# Reading a nanobody interface on Immunity protein 35

A glutamate projects from a helix of Immunity protein 35, and the starting nanobody gathers its second binding loop, CDR2, around it. We follow a ranked series of variants of this binder, each made from and compared with the best so far, the working design. Every structure and outcome here comes from prediction, and none has been measured.

Target sequence: MPPHFFHNGPSRDEIIRVAEALQGELALRNIPADVHEVIQGQALVSVYYGLVAHTNGRFIWWISPEPSRGGGLLRTYARSPARAAARLAIHHEVVQSRPLAELTELPHSRSPADLVVARHALRV

Starting nanobody: EVQLVESGGGLVQPGRSLTLSCAASGFTLSEKFMGWYRQAPGKQRELVAAISRLYIPYADSVKGRFTISRDNAKNSIYLQMNSLRPEDTALYYCAALQSSRTPGYWGQGTQVTVSS

A model of the two together, with the target as the first chain:
Amino acid sequence: MPPHFFHNGPSRDEIIRVAEALQGELALRNIPADVHEVIQGQALVSVYYGLVAHTNGRFIWWISPEPSRGGGLLRTYARSPARAAARLAIHHEVVQSRPLAELTELPHSRSPADLVVARHALRV
Amino acid sequence: EVQLVESGGGLVQPGRSLTLSCAASGFTLSEKFMGWYRQAPGKQRELVAAISRLYIPYADSVKGRFTISRDNAKNSIYLQMNSLRPEDTALYYCAALQSSRTPGYWGQGTQVTVSS
């Protein structure tokens, strides 16, 4: 058994439902997004270059496009699809104002492991 | 080759109902993110309702009055619009979104006019 999913973990359908809810809430704000298949207990919702949300069915999170004051990576968390969509809409405006070259230099946008897997569930 | 064809629009009095239909050809719409959008003159196009595998979002302005449904056998989606109001007047479009950054497929629209 995966160590993070005993009888109490969200099912695949529950994870997809949260991702689709986020997709729907974004669509209501005229922000199209793609839901990707569940891999190792996570679904991805790709909004834009450098803006990919993750969910395990209980939490939604992504890397902020705005650096911390110390220059490190900041994770943004949201408890619901509606709150996530509101915050993502703000961050969507931020990433749209930047040249594509800057977005492709963000650490999380260059890590295929983050997209393919959420493997090891390091983001949960 | 891909077509989305809307029908069912018209002129109706406030408080009445209409059903919009959207028939898809050239692809199978099951499991896809399909939606009804509307655009009133001078306003941005807005999502009214969408249907995905496990989730059905509605715009707040139509919740409780509009119902989206899917019929996979007819490869169609529908929008049941009850308790119509003048502010529902718009050109209604059916859409299939395939990518977050690529335009999907759109129909040509069907006009709904709600007026006394």

Residues are numbered sequentially along each chain, without an antibody numbering scheme. The glutamate is target Glu20, hydrogen-bonded to binder Ser52 and the backbone of Arg53, Leu54 and Tyr55. Further along the helix, binder Phe33 (CDR1), Pro57 (CDR2) and Leu47 (framework) cover target Gln23, Gly24, Ala27 and Leu28. CDR3 reaches another patch, around target Ala33, Tyr48 and Tyr49.

## CDR2 at the helix and CDR3 at the strands

The first candidate carries R53P in CDR2 and is far less likely to bind, by the model. Binder Arg53 forms a salt bridge with target Asp13 and a backbone hydrogen bond to Glu20, whereas the proline variant cannot be placed reliably. Proline has neither a positive charge nor a backbone NH, and either loss could matter.

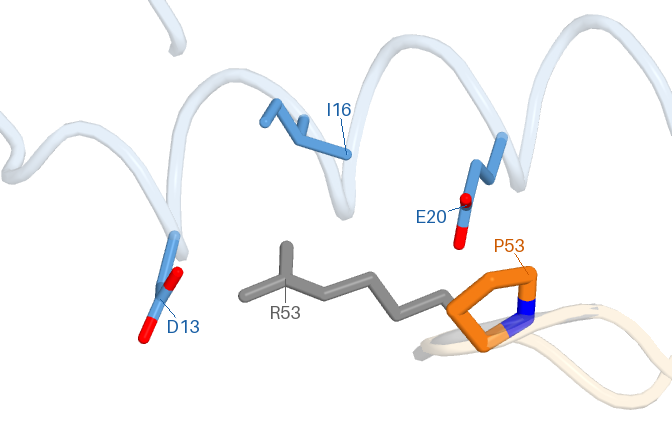
R53P near target Asp13, Ile16 and Glu20, with the old side chain in gray, the new one in orange and target residues in blue. Throughout, dashed lines are the polar contacts of just the one model drawn; the text goes by what most predictions agree on, which may be fewer bonds.

In CDR3, S100G ranks worse. Binder Ser100 rests against target Ala33, and with glycine no convincing complex emerges. Removing the side chain may cost that contact and loosen the loop, so the start remains the working design.

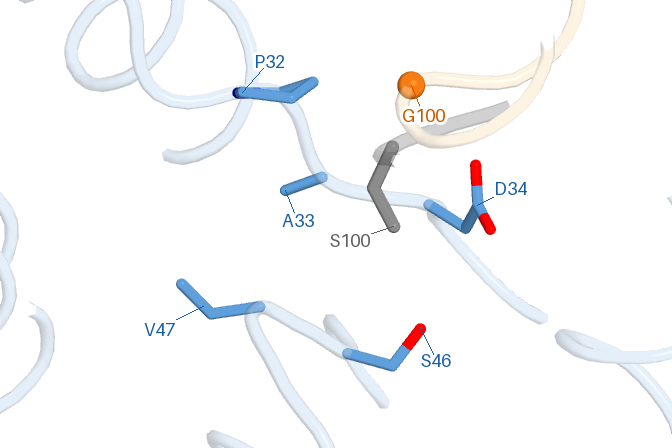
S100G beside target Pro32, Ala33, Asp34, Ser46 and Val47.

The nearby mutation T102L is predicted to be beneficial and is carried forward. Neither threonine nor leucine holds a steady contact here, but binder Ser100 gains hydrogen bonds to the backbone of target Pro32 and Val47. The benefit may therefore be indirect, arising from how CDR3 sits.

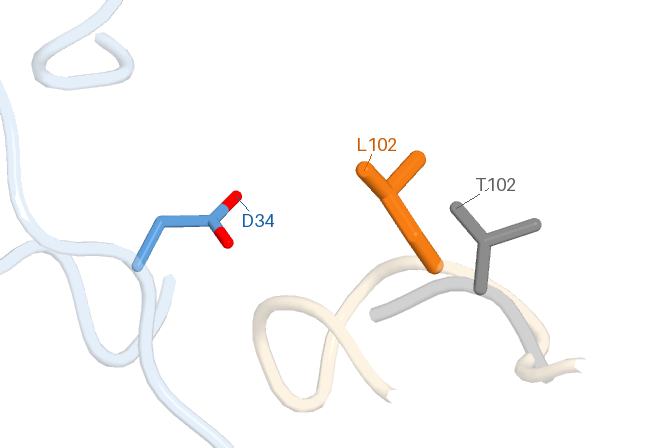
T102L with target Asp34.

With R53W, predicted affinity decreases sharply. In the working design, binder Arg53 keeps only its backbone hydrogen bond to target Glu20, yet the tryptophan variant finds no dependable binding arrangement. Tryptophan has a backbone NH, so proline's lack of one cannot be the whole story at this position. Arginine's charge or flexibility probably suits these acidic surroundings, and it stays.

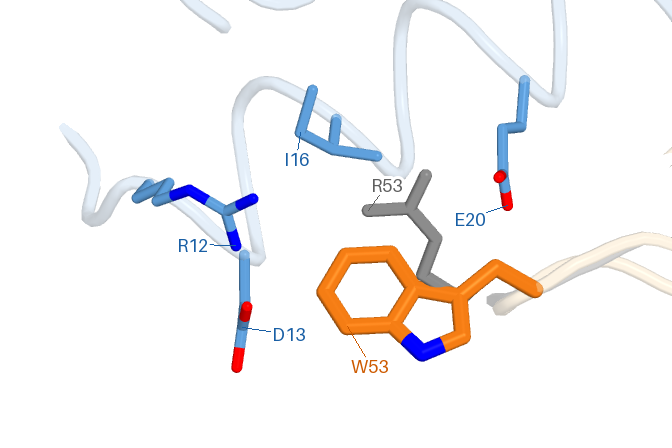
R53W among target Arg12, Asp13, Ile16 and Glu20.

G104W, toward the end of CDR3, ranks better and joins the working design. Binder Gly104 has no lasting contact, while tryptophan lies against target Pro32. Aromatic rings often pair well with proline, which plausibly explains the gain. Neighbors adjust too: binder Leu97 leaves target Pro32, and binder Ser100 trades its backbone-to-backbone bonds for contact with target Ala33 and hydrogen bonds to Asp34.

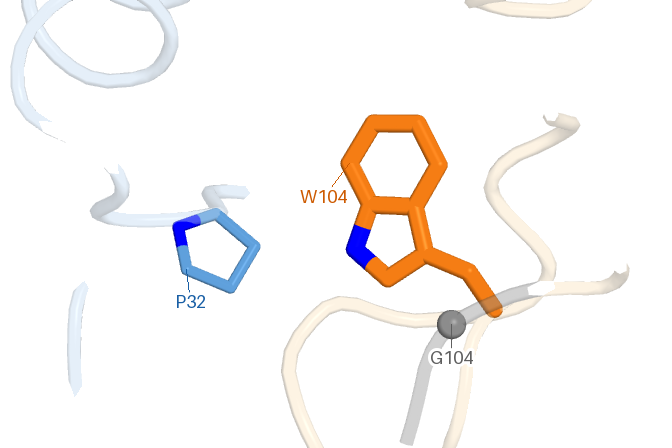
G104W next to target Pro32.

## The middle of CDR3 and the CDR1 contact

The R101F candidate is less likely to bind, by the model, and is set aside. Binder Arg101 lies along target Tyr48, Tyr49, Ala113 and Val117, hydrogen-bonds to the Tyr48 backbone and forms a salt bridge with Asp114. Phenylalanine touches target Tyr48, Val117 and His120 but cannot supply those polar interactions, which probably accounts for the decline.

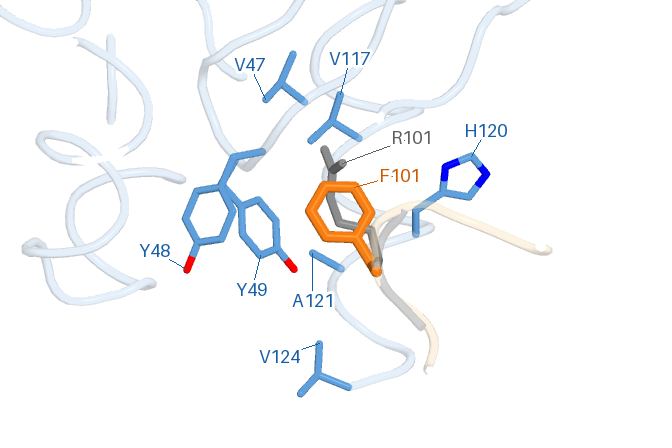
R101F with target residues including Tyr48, Tyr49, Val117 and His120.

In CDR1, F33E is predicted to be strongly deleterious. Binder Phe33 covers target Gln23 and Ala27, and with glutamate the nanobody has no well-defined position on the target. A likely reason is that a carboxylate is costly to bury against an alanine methyl group and an uncharged glutamine.

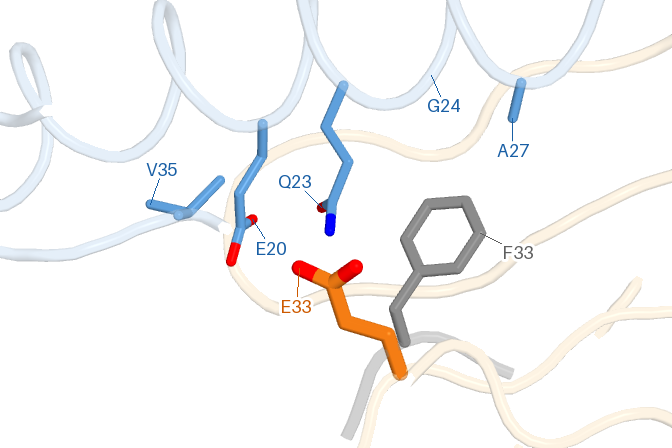
F33E, laid onto the earlier design's pose, with target Glu20, Gln23, Gly24, Ala27 and Val35.

Predicted affinity decreases with S100R. Binder Ser100 touches target Pro32 and Ala33 and bonds to Asp34 through both backbone and side chain. Arginine loses the side-chain bond but extends to target Val47 and Tyr48. Meanwhile binder Arg101 loses its packing against target Tyr48 and Ala113 and its salt bridge to Asp114. The larger residue seems to gain contacts at its neighbor's expense, so serine stays.

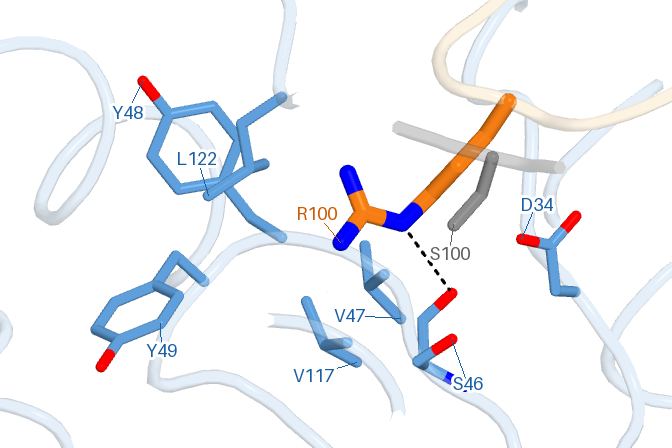
S100R with target residues including Asp34, Val47, Tyr48 and Tyr49.

Back in CDR1, F33Q ranks far worse. The ring that lies on target Gln23 and Ala27 is gone, and again no trustworthy complex results. Because glutamine is neutral, charge alone cannot explain the glutamate result. The shared problem is more likely the exchange of a broad nonpolar surface for a flexible polar chain.

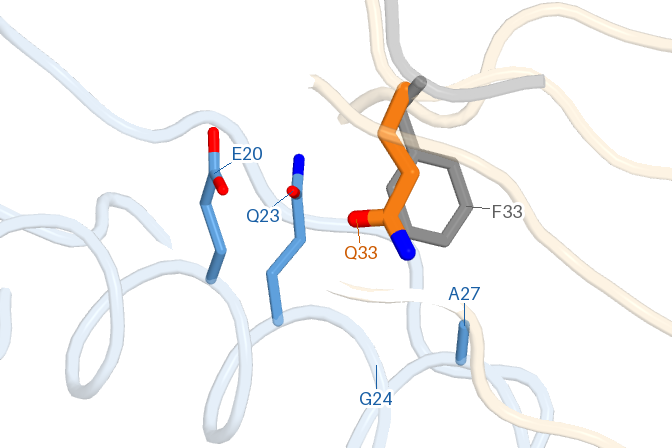
F33Q facing target Glu20, Gln23, Gly24 and Ala27.

## Along CDR2 and across to binder position 102

L54I is predicted to be deleterious. Leucine and isoleucine both nestle against target Asp13, Ile16 and Arg17 and make a backbone hydrogen bond to Glu20, but isoleucine loses the one to Arg17. Branching closer to the backbone may alter the fit, although such similar contacts leave the cause uncertain.

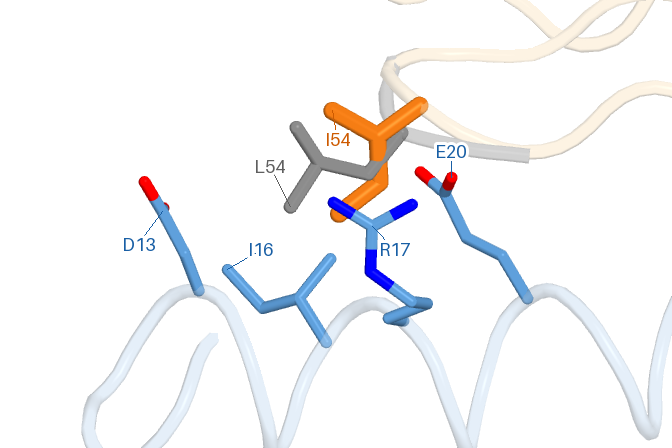
L54I against target Asp13, Ile16, Arg17 and Glu20.

A candidate combining P57Y and L102W is far less likely to bind, by the model. In the working design, binder Pro57 sits over target Gly24, and binder Leu102 now touches target Val116 and His120. The double mutant has no reliable placement. Either bulky ring might crowd its site, but their effects cannot be separated.

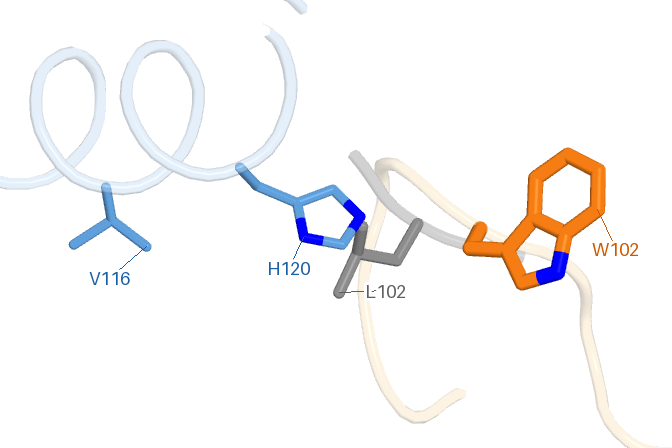
L102W near target Val116 and His120.

Pairing R53S with L102R makes predicted affinity decrease steeply. The original residues provide a backbone bond to target Glu20 and packing against Val116 and His120, respectively, and the variant's position is too uncertain to read contacts from. This fits the earlier sensitivity of binder position 53, though the new charge at 102 could also be responsible.

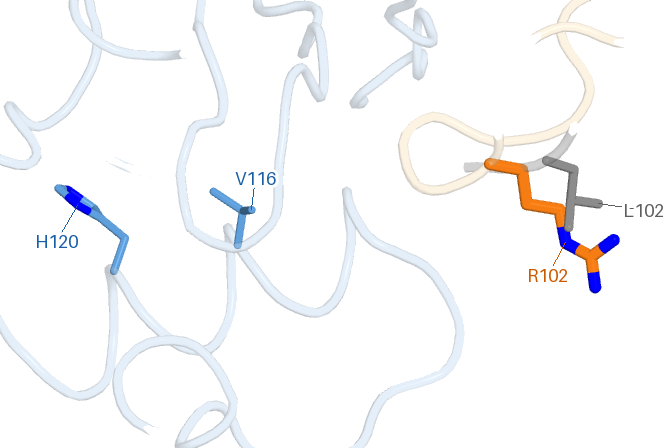
L102R near target Val116 and His120.

I56T is predicted to be neutral, and the working design keeps isoleucine. Neither side chain engages the target consistently, which probably explains the tolerance. Binder Leu54 loses its backbone bond to target Arg17 at no evident cost, suggesting that this bond alone does not explain the L54I result.

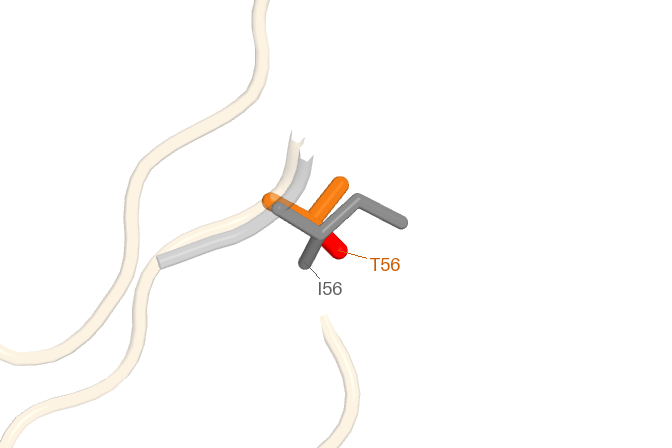
I56T, with no target residue close enough to be drawn.

Next door, Y55V ranks about the same and is not adopted. Binder Tyr55 leans on target Glu20 and Ala21, while valine leans on Arg17 and Glu20. Both keep the backbone hydrogen bond to Glu20, so the main chain may matter more here than the aromatic ring.

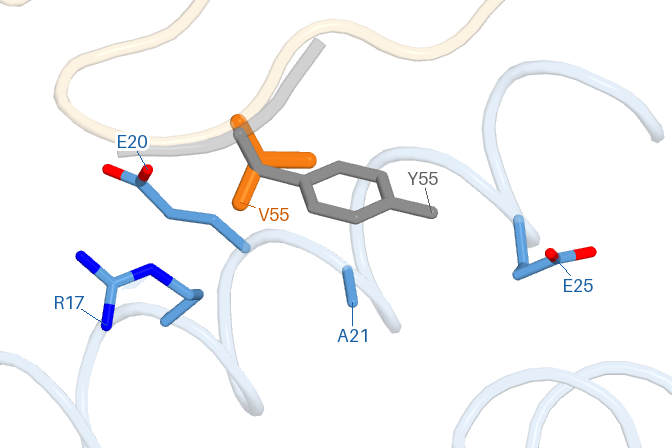
Y55V beside target Arg17, Glu20, Ala21 and Glu25.

## The CDR3 surface and the helix around target Gly24

With R101I, predicted affinity decreases. Isoleucine touches target Tyr48, Tyr49 and Ala121, but gives up arginine's salt bridge to Asp114 and hydrogen bond to the Tyr48 backbone. As with R101F, binder Leu102 also leaves target Val116. Aromatic and aliphatic replacements both fall short, suggesting that nonpolar packing cannot stand in for arginine's charged tip.

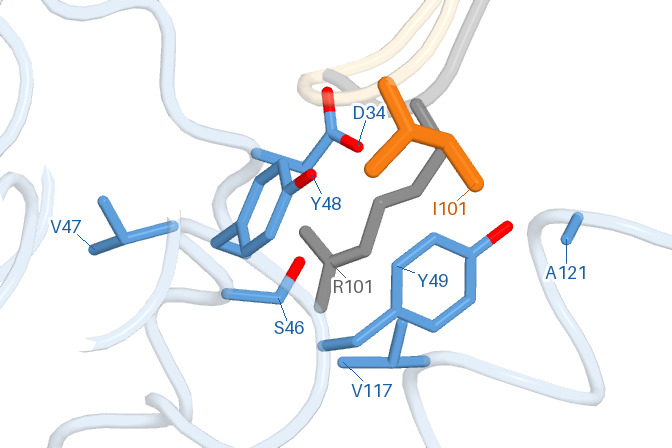
R101I with target residues including Tyr48, Tyr49, Val117 and Ala121.

The mutation W104F ranks far worse. Both rings meet target Pro32, but with phenylalanine, binder Ser100 loses its contacts with target Pro32 and Ala33 and its backbone bond to Asp34. The larger indole may support the shape of CDR3, since the contact at position 104 does not itself explain so large a drop.

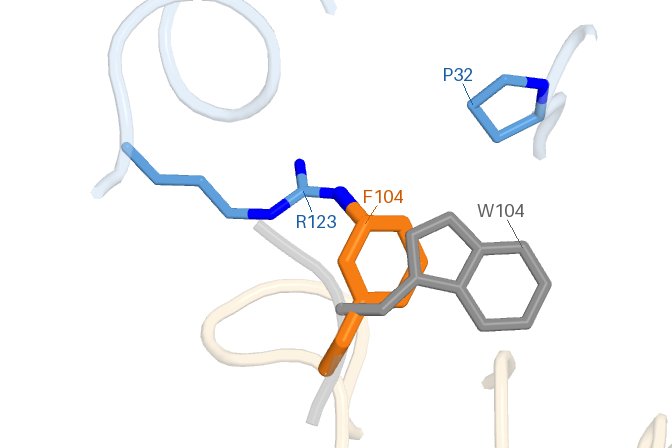
W104F with target Pro32 and Arg123.

The candidate carrying P57R and P103A is more likely to bind, by the model, and becomes the working design. Binder Arg57 keeps proline's contact with target Gly24, reaches Leu28 and forms a salt bridge with Glu25. Binder Ala103 only grazes target Pro32, where proline has no stable contact. The salt bridge is an appealing explanation, but neither mutation is tested alone.

Other contacts shift as well. Binder Tyr37 gains a hydrogen bond to the backbone of target Ala27, and binder Leu97 and Ser99 engage target Asp34. Binder Leu54 lets go of target Arg17, and binder Ser100 leaves target Pro32.

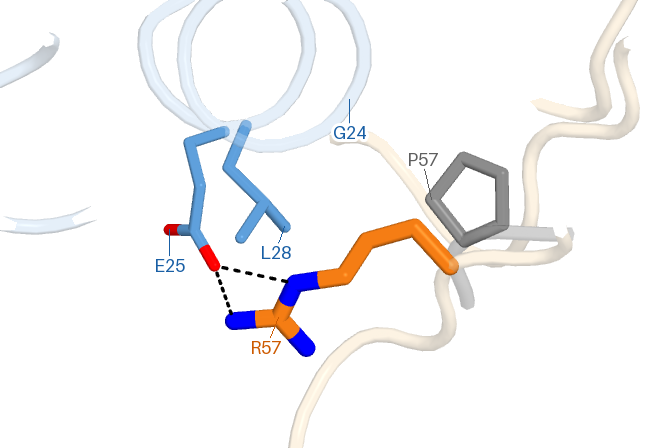
P57R beside target Gly24, Glu25 and Leu28.

Together, F33Y and S100W are predicted to be strongly deleterious. Tyrosine covers target Gln23 and Ala27 as phenylalanine does, and tryptophan touches target His120, where binder Ser100 now sits. The bond from binder Tyr37 to target Ala27 disappears. These modest differences do not explain the size of the decline, and neither mutation can be singled out.

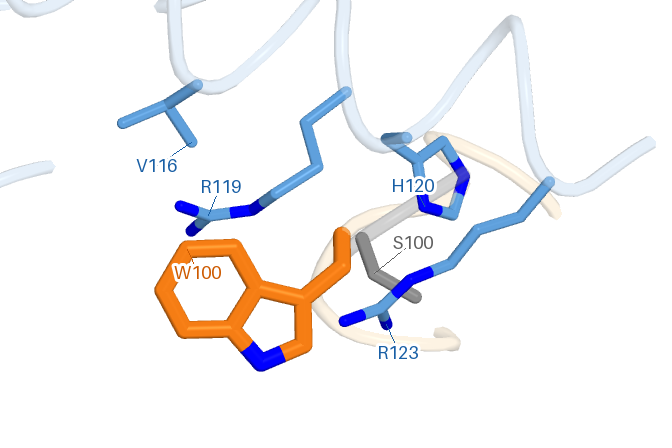
S100W among target Val116, Arg119, His120 and Arg123.

## The whole interface

The best design of the series carries P57R, T102L, P103A and G104W. It ranks far better than the start, and its interface is predicted with confidence.

Final nanobody: EVQLVESGGGLVQPGRSLTLSCAASGFTLSEKFMGWYRQAPGKQRELVAAISRLYIRYADSVKGRFTISRDNAKNSIYLQMNSLRPEDTALYYCAALQSSRLAWYWGQGTQVTVSS

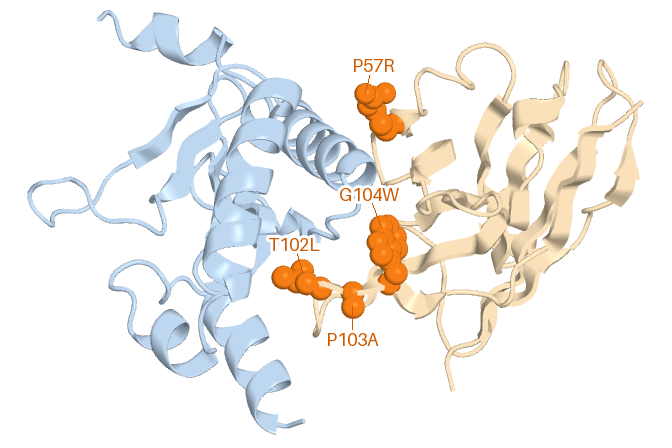
The final complex, with the target in pale blue, the binder in pale orange and side chains that differ from the start as orange spheres.

Along the helix, the predictions favor a CDR2 that holds target Glu20 through binder Ser52 and the backbone of residues 53 to 55. They favor arginine at binder position 53, which pairs with target Asp13 despite the like charge of nearby Arg12, and leucine over isoleucine at 54. Arginine at 57, facing target Glu25, is favored in combination with alanine at 103. Binder Phe33 and Leu47 provide nonpolar cover around target Ala27, while framework Tyr37 and Arg45 add hydrogen bonds to target Ala27 and Asn30.

In CDR3, the predictions favor tryptophan at 104 against target Pro32, a small serine at 100, and leucine at 102, which ends up among target Ala33, Asp34, Ser46, Val47 and Val117. Arginine is preferred at 101 where tested, although it is not among the final contacts. This loop changes partners between designs, so its residue preferences deserve more trust than any single pairing.

By the model, the changes to avoid are polar replacements for the ring at binder position 33, loss of arginine at 53, glycine or bulk at 100, nonpolar residues at 101 and a smaller ring at 104. Positions 55 and 56 appear to offer the most freedom.